Interviewer: What surface does the binder cover? The target is an acyltransferase from a Gammaproteobacteria bacterium: MQSLEGLKLGVDAERVLVGSSAENRAAALALVSQGKRFLHIYSRDLDHAIYDNPPFVEAVRKLALYSRYSQIRILVRNSEKIVSRGHGLVALAQQLSSFIQIRKPAPDHDGYNEAFLVVDKMGVLHRKLSDRYEGEVSFHAPEQAAVLVKFFDEVWELSEPDPQLRRLHI

The starting design is an 80-residue minibinder: QNELEELYQAILEIIMEIIDIIDDLEEELEEKHHHHGHHHHHHDDDEDIEEAIAALRAIIEALIDLMFALEYYMQQQQHQ

Structure prediction before any mutation:
């Protein structure tokens, strides 16, 4: 993967291919580090290799505390690995619960196998298969972002907090 | 442990107050551009507001770093 240095959220429409956990981790961090308002993460198990690291957790904290209008929503279909291993982003959500919510999709969506992260309804990191790392990132893909966010919101409206995550740190 | 959690929450409350100030200043900048088409104000006022916002965001960054340090210390206390 070529460097993401200099790509600006909301400006650079270039699509960059990613294919490893490290490349996805770098792309996620680069996108979120420029976020000012919205973060949507749709995942099967909140990928520890991509999202459970101090730089990413700190970038999300800064986004959450950027304004009183900041809103971070995370959908996680299967929390078993989070429960067994812990996860820094889940811990952060408990500390900043007025800015960060995590929910579990209703079973109606068990056939959806993609994973994505959308920043400010403009930047997109998207994998067509959540159990693989092949995907793409763009810092300016508002049409793709709108499609993904609309789907995310439909799942969100039928979702509920995951009881397995409520007392993880007690 | 309870004192450290109270300090963490106090820092968060301070950050949230600073965020509200920044948001109000940003709304003031936007309001000036929409309501003052007849230019009763100098550009110097906009620069002062933008400098204040930048300084407040730097303070927020420092407070976030402090929250991270507190989290690390609180985790060490639980292992003790």
């Amino acid at each position: 993967m070529q460097s993401l240095e200099g790509l600006k959220l909301g400006v650079d429409a270039e699509r960059v291919l990613v294919g490893s956990s490290a490349e996805n981790r770098a792309a996620a961090l680069a996108l979120v580090s420029q976020g000012k308002r919205f973060l949507h993460i749709y995942s099967r198990d909140l990928d520890h290799a991509i999202y459970d690291n101090p730089p990413f957790v700190e970038a999300v904290r800064k986004l959450a505390l950027y304004s009183r209008y900041s809103q971070i929503r995370i959908l996680v279909r299967n929390s078993e690995k989070i429960v067994s291993r812990g996860h820094g982003l889940v811990a952060l959500a408990q500390q900043l619960s007025s800015f960060i919510q995590i929910r579990k999709p209703a079973p109606d969506h068990d056939g959806y196998n993609e994973a994505f992260l959308v920043v400010d309804k403009m930047g997109v990191l998207h994998r067509k298969l959540s159990d693989r790392y092949e995907g793409e990132v763009s810092f300016h893909a508002p049409e793709q972002a709108a499609v993904l966010v609309k789907f995310f919101d439909e799942v969100w409206e039928l979702s509920e907090p995951d009881p397995q995550l409520r007392r993880l740190h007690i | 442990q309870n004192e450290l959690e109270e300090l963490y929450q106090a820092i968060l409350e301070i950050i949230m107050e600073i965020i509200d100030i920044i948001d109000d200043l940003e709304e003031e900048l936007e309001e000036k551009h929409h309501h003052h088409g007849h230019h009763h104000h100098h550009h110097d006022d906009d620069e002062d507001i933008e400098e204040a916002i930048a300084a407040l965001r730097a303070i927020i960054e420092a407070l976030i770093d402090l929250m991270f340090a507190l989290e690390y210390y609180m985790q060490q206390q639980q292992h003790q």

Designer: Two binder helices lie across a hydrophobic patch formed by the target's Leu65, Leu96 and Phe99. Beside it are the target's helical Glu58, Arg61, Lys62 and Tyr66, and a loop carrying Ser67, Arg68 and Tyr69. All structures and binding outcomes here are computer predictions, not measurements.

Interviewer: What happens when the binder takes M16N and R57K together?

Designer: The candidate ranks far worse, with no reliable pose. Originally, Met16 in the first helix rests on target Phe99, while Arg57 in the second lies against target Tyr66 and hydrogen-bonds to its backbone. Either mutation could be responsible.

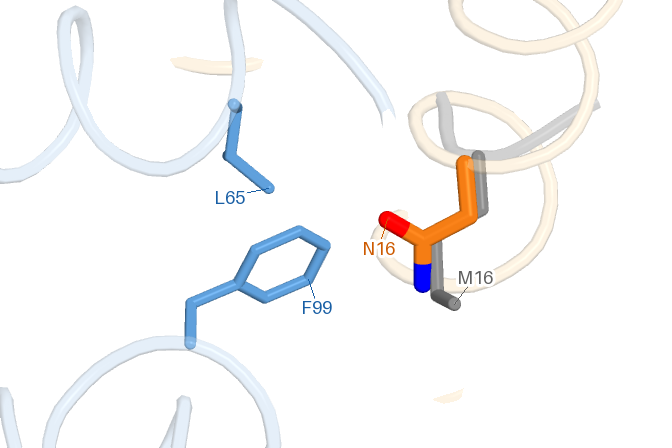
M16N overlaid on the earlier pose near target Leu65 and Phe99, with the old side chain gray, the new one orange and target residues blue. These views use one predicted model apiece and draw its polar contacts as dashes; the discussion ignores those that don't recur across predictions.

Interviewer: And F68A, in the second helix?

Designer: Predicted binding is improved, and this becomes the working design. The phenylalanine pressed against target Glu58, whereas alanine only grazes Glu58 and Arg61. A bulky ring may fit poorly beside these charged residues.

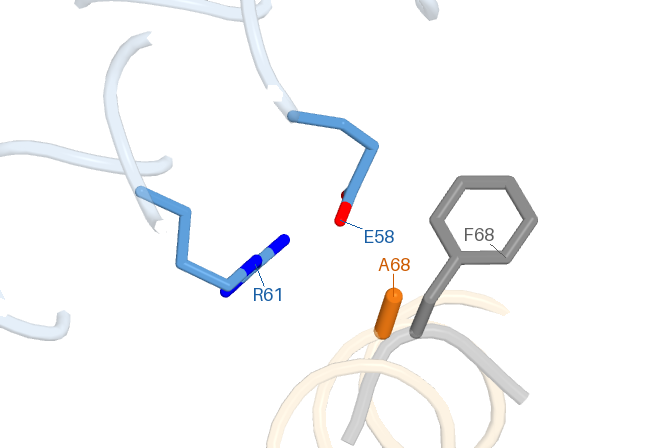
F68A beside target Glu58 and Arg61.

Interviewer: What does E27M do in the first helix?

Designer: It is predicted to destabilize the complex. Glutamate formed a salt bridge with target Arg68 and a hydrogen bond with Tyr69. Methionine, lacking the carboxylate, keeps neither.

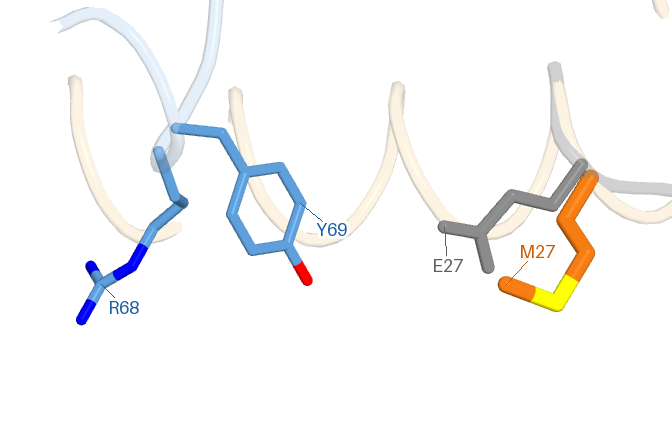
E27M near target Arg68 and Tyr69.

Interviewer: How about Y8L, early in that helix?

Designer: Predicted binding is essentially unchanged, so tyrosine stays. It hydrogen-bonded to target Arg61 and leaned on Gln95. Leucine makes no lasting contact, but binder Glu71 gains a hydrogen bond to Gln95, which may compensate.

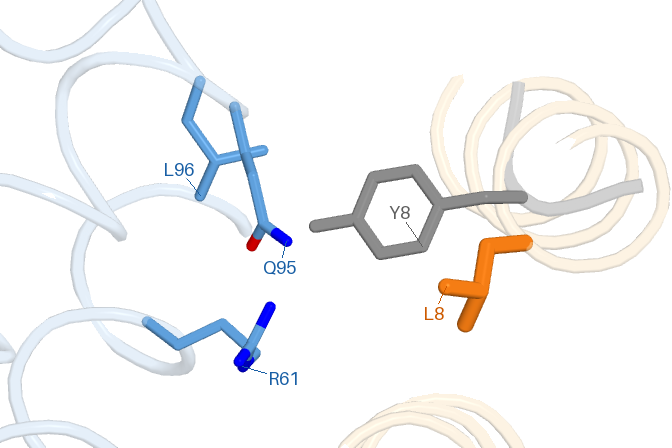
Y8L with target Arg61, Gln95 and Leu96.

Interviewer: Suppose the second helix takes R57F and E61L.

Designer: That ranks far worse and yields no dependable pose. Hydrophobic side chains cannot reproduce binder Arg57's hydrogen bond to target Tyr66 or binder Glu61's salt bridge with target Lys62, though the two effects cannot be separated.

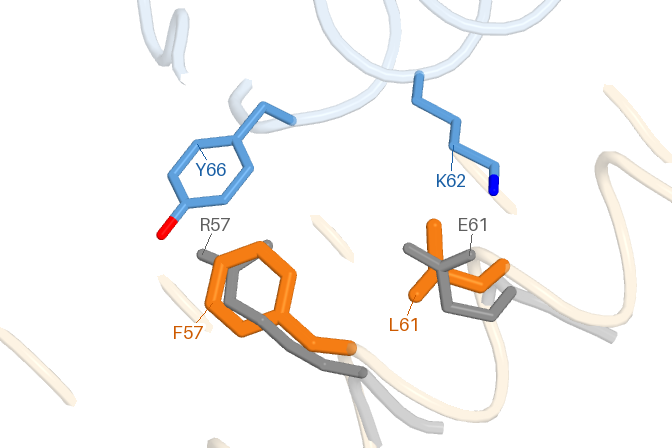
R57F and E61L overlaid on the earlier pose near target Lys62 and Tyr66.

Interviewer: What about A68D?

Designer: Predicted binding is sharply reduced. Where alanine made only light contact, aspartate forms a salt bridge with target Arg61 but also approaches the like-charged Glu58. Repulsion may outweigh the gain, and binder Glu27 also loses its bonds to the target loop.

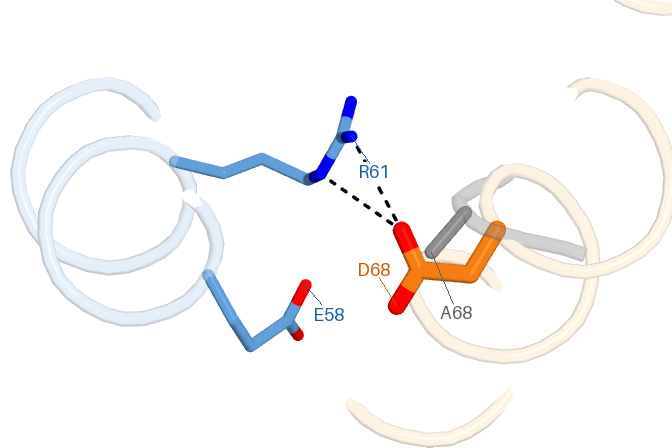
A68D beside target Glu58 and Arg61.

Interviewer: And A68W at the same position?

Designer: It ranks far worse. Tryptophan reaches target Pro54, Val57 and Arg61, yet the extra contact brings no benefit. Alanine outranks both aromatics and aspartate, suggesting that this spot suits something small and uncharged.

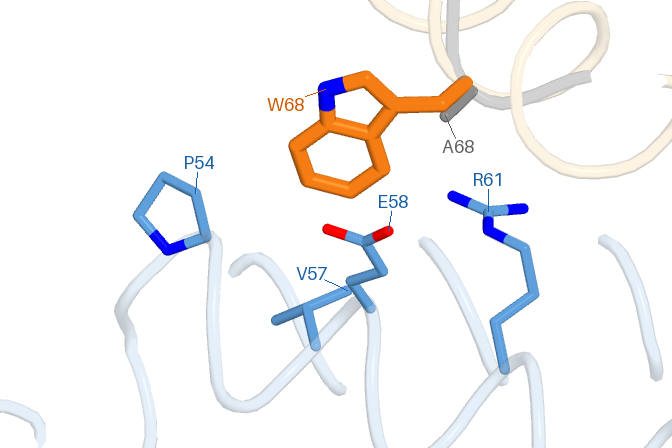
A68W among target Pro54, Val57, Glu58 and Arg61.

Interviewer: How does D23Q fare in the first helix?

Designer: Predicted binding is reduced. Aspartate nestled against target Ser67 and Arg68, engaging the arginine through both a salt bridge and a backbone hydrogen bond. The longer, neutral glutamine merely brushes Tyr69. Binder Ile19, Asp20 and Asp24 also lose contacts with that arginine, so Asp23 probably helps seat the whole stretch.

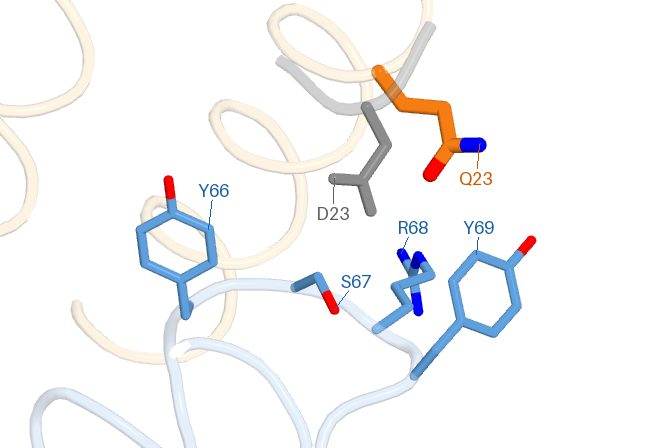
D23Q along target Tyr66, Ser67, Arg68 and Tyr69.

Interviewer: What follows from L12H?

Designer: It is predicted to destabilize the complex greatly, leaving no trustworthy pose. Binder Leu12 sat against target Leu96, and a polar ring is probably a poor match for that greasy surface.

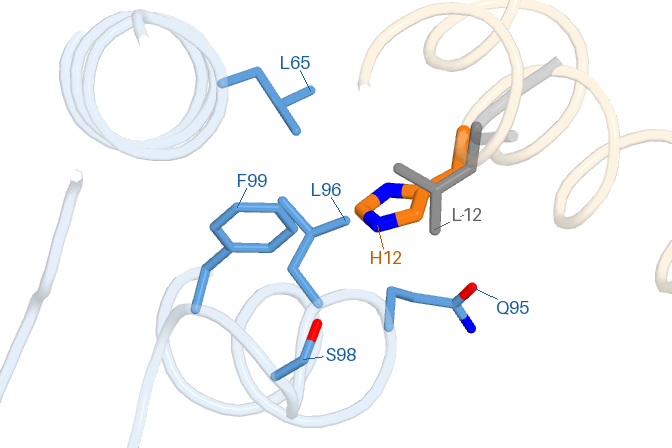
L12H overlaid on the earlier pose near target Leu65, Gln95, Leu96, Ser98 and Phe99.

Interviewer: Take I15V with D20I, both in the first helix.

Designer: The pair is predicted to stabilize the complex and joins the working design. Valine preserves the contact with target Leu65. Ile20 trades aspartate's salt bridge and backbone hydrogen bond for packing against target Arg68, whose long side chain offers some nonpolar surface. Neither mutation can be credited alone.

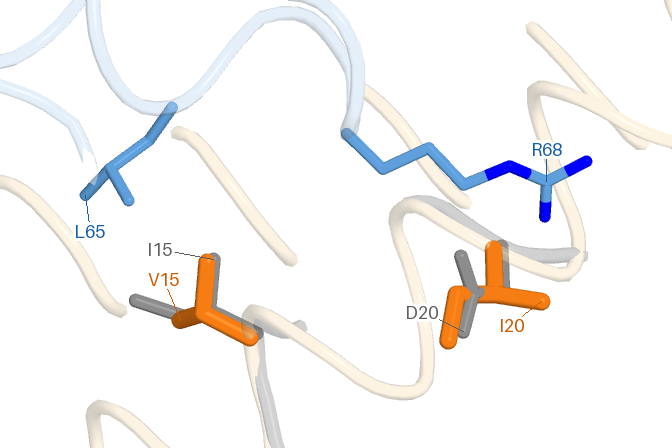
I15V and D20I with target Leu65 and Arg68.

Interviewer: What does D65M do in the second helix?

Designer: It ranks about the same and is not kept. Methionine removes a negative charge close to target Glu58 but finds no stable contact itself, so that repulsion may cost little.

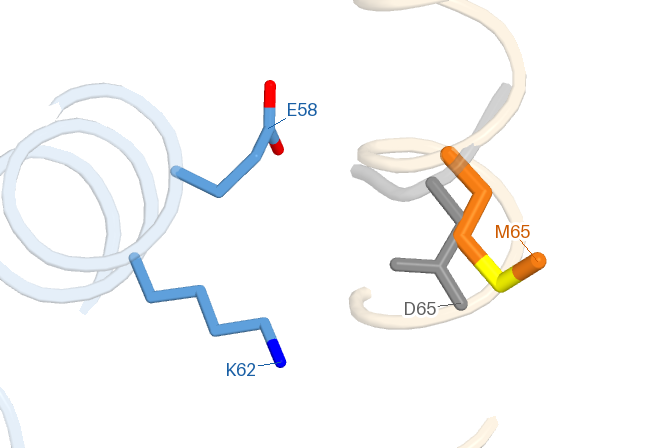
D65M near target Glu58 and Lys62.

Interviewer: And Y8W together with I20Y?

Designer: Predicted binding is greatly reduced, and the pose becomes uncertain. Binder Tyr8 touched target Arg61 and Gln95, and binder Ile20 lay against target Arg68. Both replacements are larger, so crowding at either site is plausible.

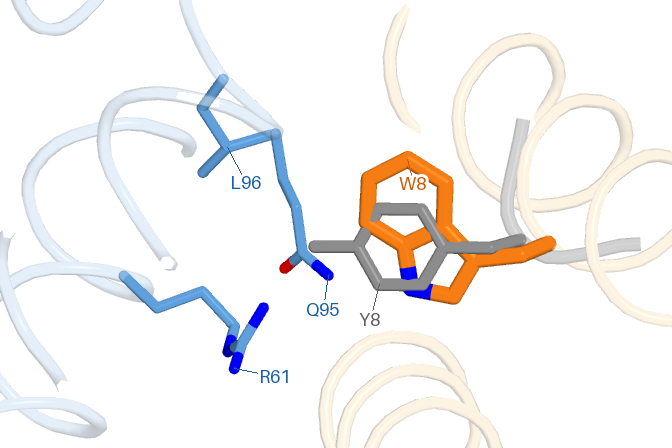
Y8W near target Arg61, Gln95 and Leu96.

Interviewer: What about D24W, in the first helix?

Designer: This candidate ranks far worse. The salt bridge to target Arg68 disappears, and tryptophan finds no lasting partner. Binder Ile20 and Asp23 also lose contacts with the loop, suggesting that the disruption spreads.

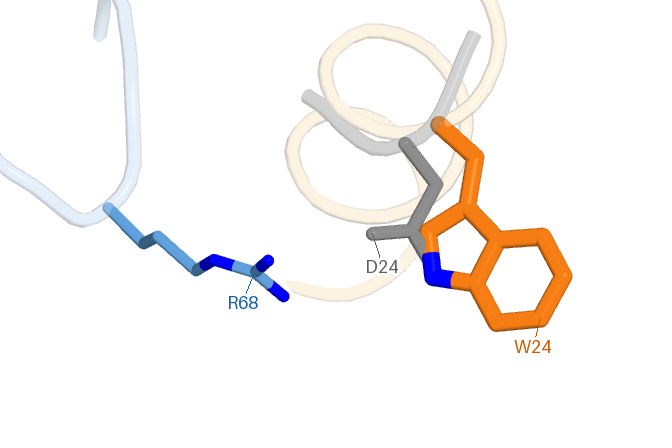
D24W beside target Arg68.

Interviewer: How does R57A fare?

Designer: It is predicted to destabilize the complex severely, with no credible pose. Alanine is too short to cover target Tyr66 or reach its backbone. This single mutation suggests that losing binder Arg57 could explain both earlier candidates that replaced it, although their other mutations may contribute.

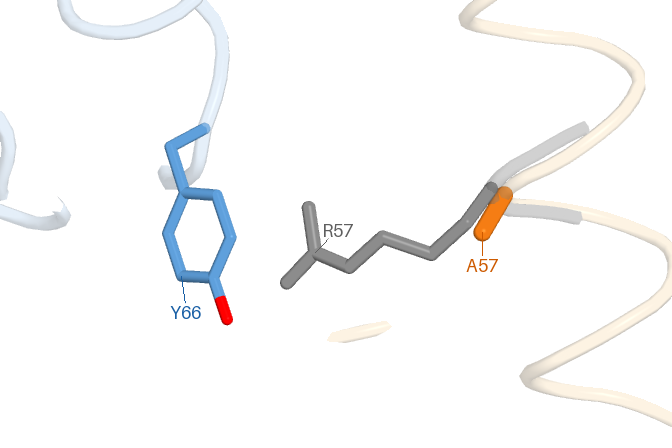
R57A beside target Tyr66.

Interviewer: Consider I19V and I60V, one in each helix.

Designer: Predicted binding is improved, and both enter the working design. Binder Ile19 touched target Leu65, Ser67 and Arg68; valine retains only Ser67. Position 60 loses a faint contact with Leu65. Meanwhile, binder Met16 gains packing on target Arg68, Ile20 a backbone hydrogen bond to it, and Asp23 a hydrogen bond to target Ser67, although Glu27 loses its salt bridge. The two trims together may let the loop settle more snugly.

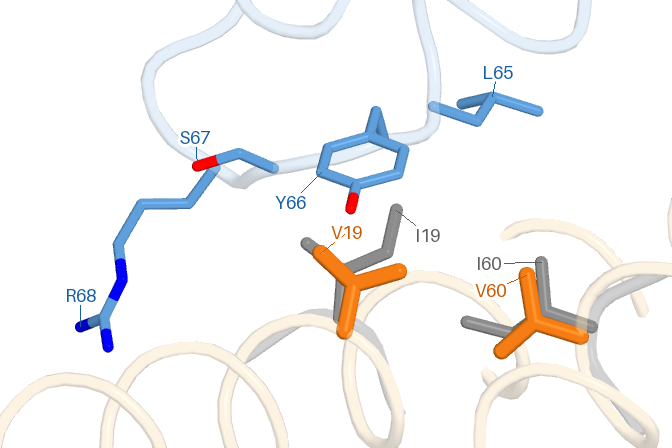
I19V and I60V with target Leu65, Tyr66, Ser67 and Arg68.

Interviewer: And M16K with Y73Q?

Designer: Predicted binding holds about level, so neither is adopted. Lysine keeps methionine's contact with target Phe99, perhaps through its hydrocarbon stem, but not that with Arg68. Position 73, in the second helix, has no persistent contact either way, and binder Glu71 stops packing against target Gln95.

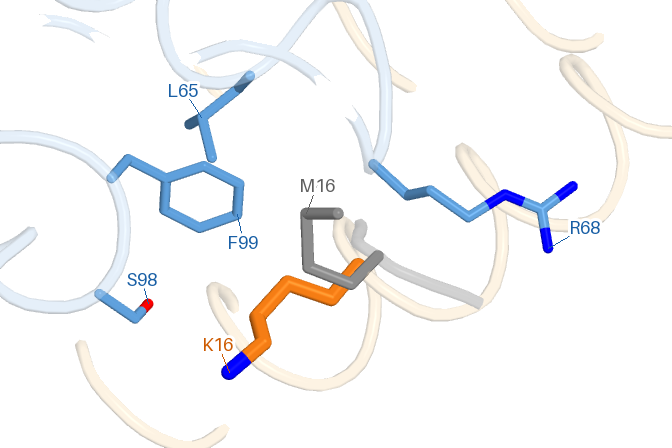
M16K with target Leu65, Arg68, Ser98 and Phe99.

Interviewer: Which design comes out best overall?

Designer: The one carrying F68A, I15V, D20I, I19V and I60V. It ranks far better than the start, with a confidently predicted interface. Its sequence is: QNELEELYQAILEIVMEIVIIIDDLEEELEEKHHHHGHHHHHHDDDEDIEEAIAALRAIVEALIDLMAALEYYMQQQQHQ

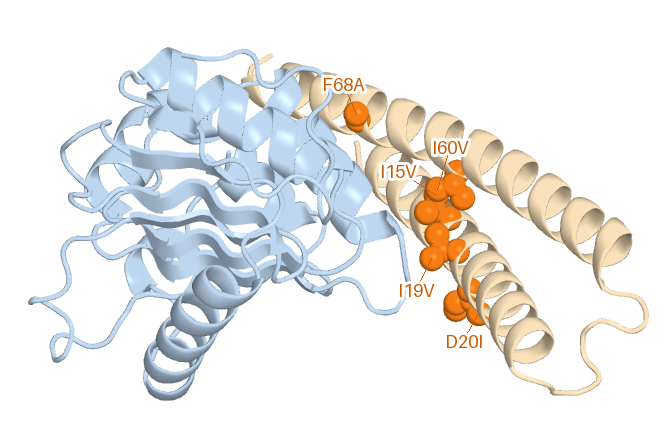
The final complex, with the target pale blue, the binder pale orange and side chains that differ from the start as orange spheres.

Interviewer: So what does this target want from a binder?

Designer: The predictions favor a hydrophobic center with specific polar anchors. Binder Leu12, Val15, Met16, Ile64 and Met67 cover the patch around target Leu65, Leu96 and Phe99. Compact aliphatic side chains suit binder positions 15, 19, 20 and 60, though these were changed only in pairs.

They also favor keeping binder Arg57 against target Tyr66, and the acidic Asp23, Asp24 and Glu27 facing the target's Arg68 loop. Binder Glu61 and Glu71 pair with target Lys62 and Arg61, respectively, but neither was varied alone. Binder position 68 does best small and neutral. Avoid aromatic bulk or negative charge there, histidine at binder position 12, and mutations that strip away the arginine or the three acids at the loop.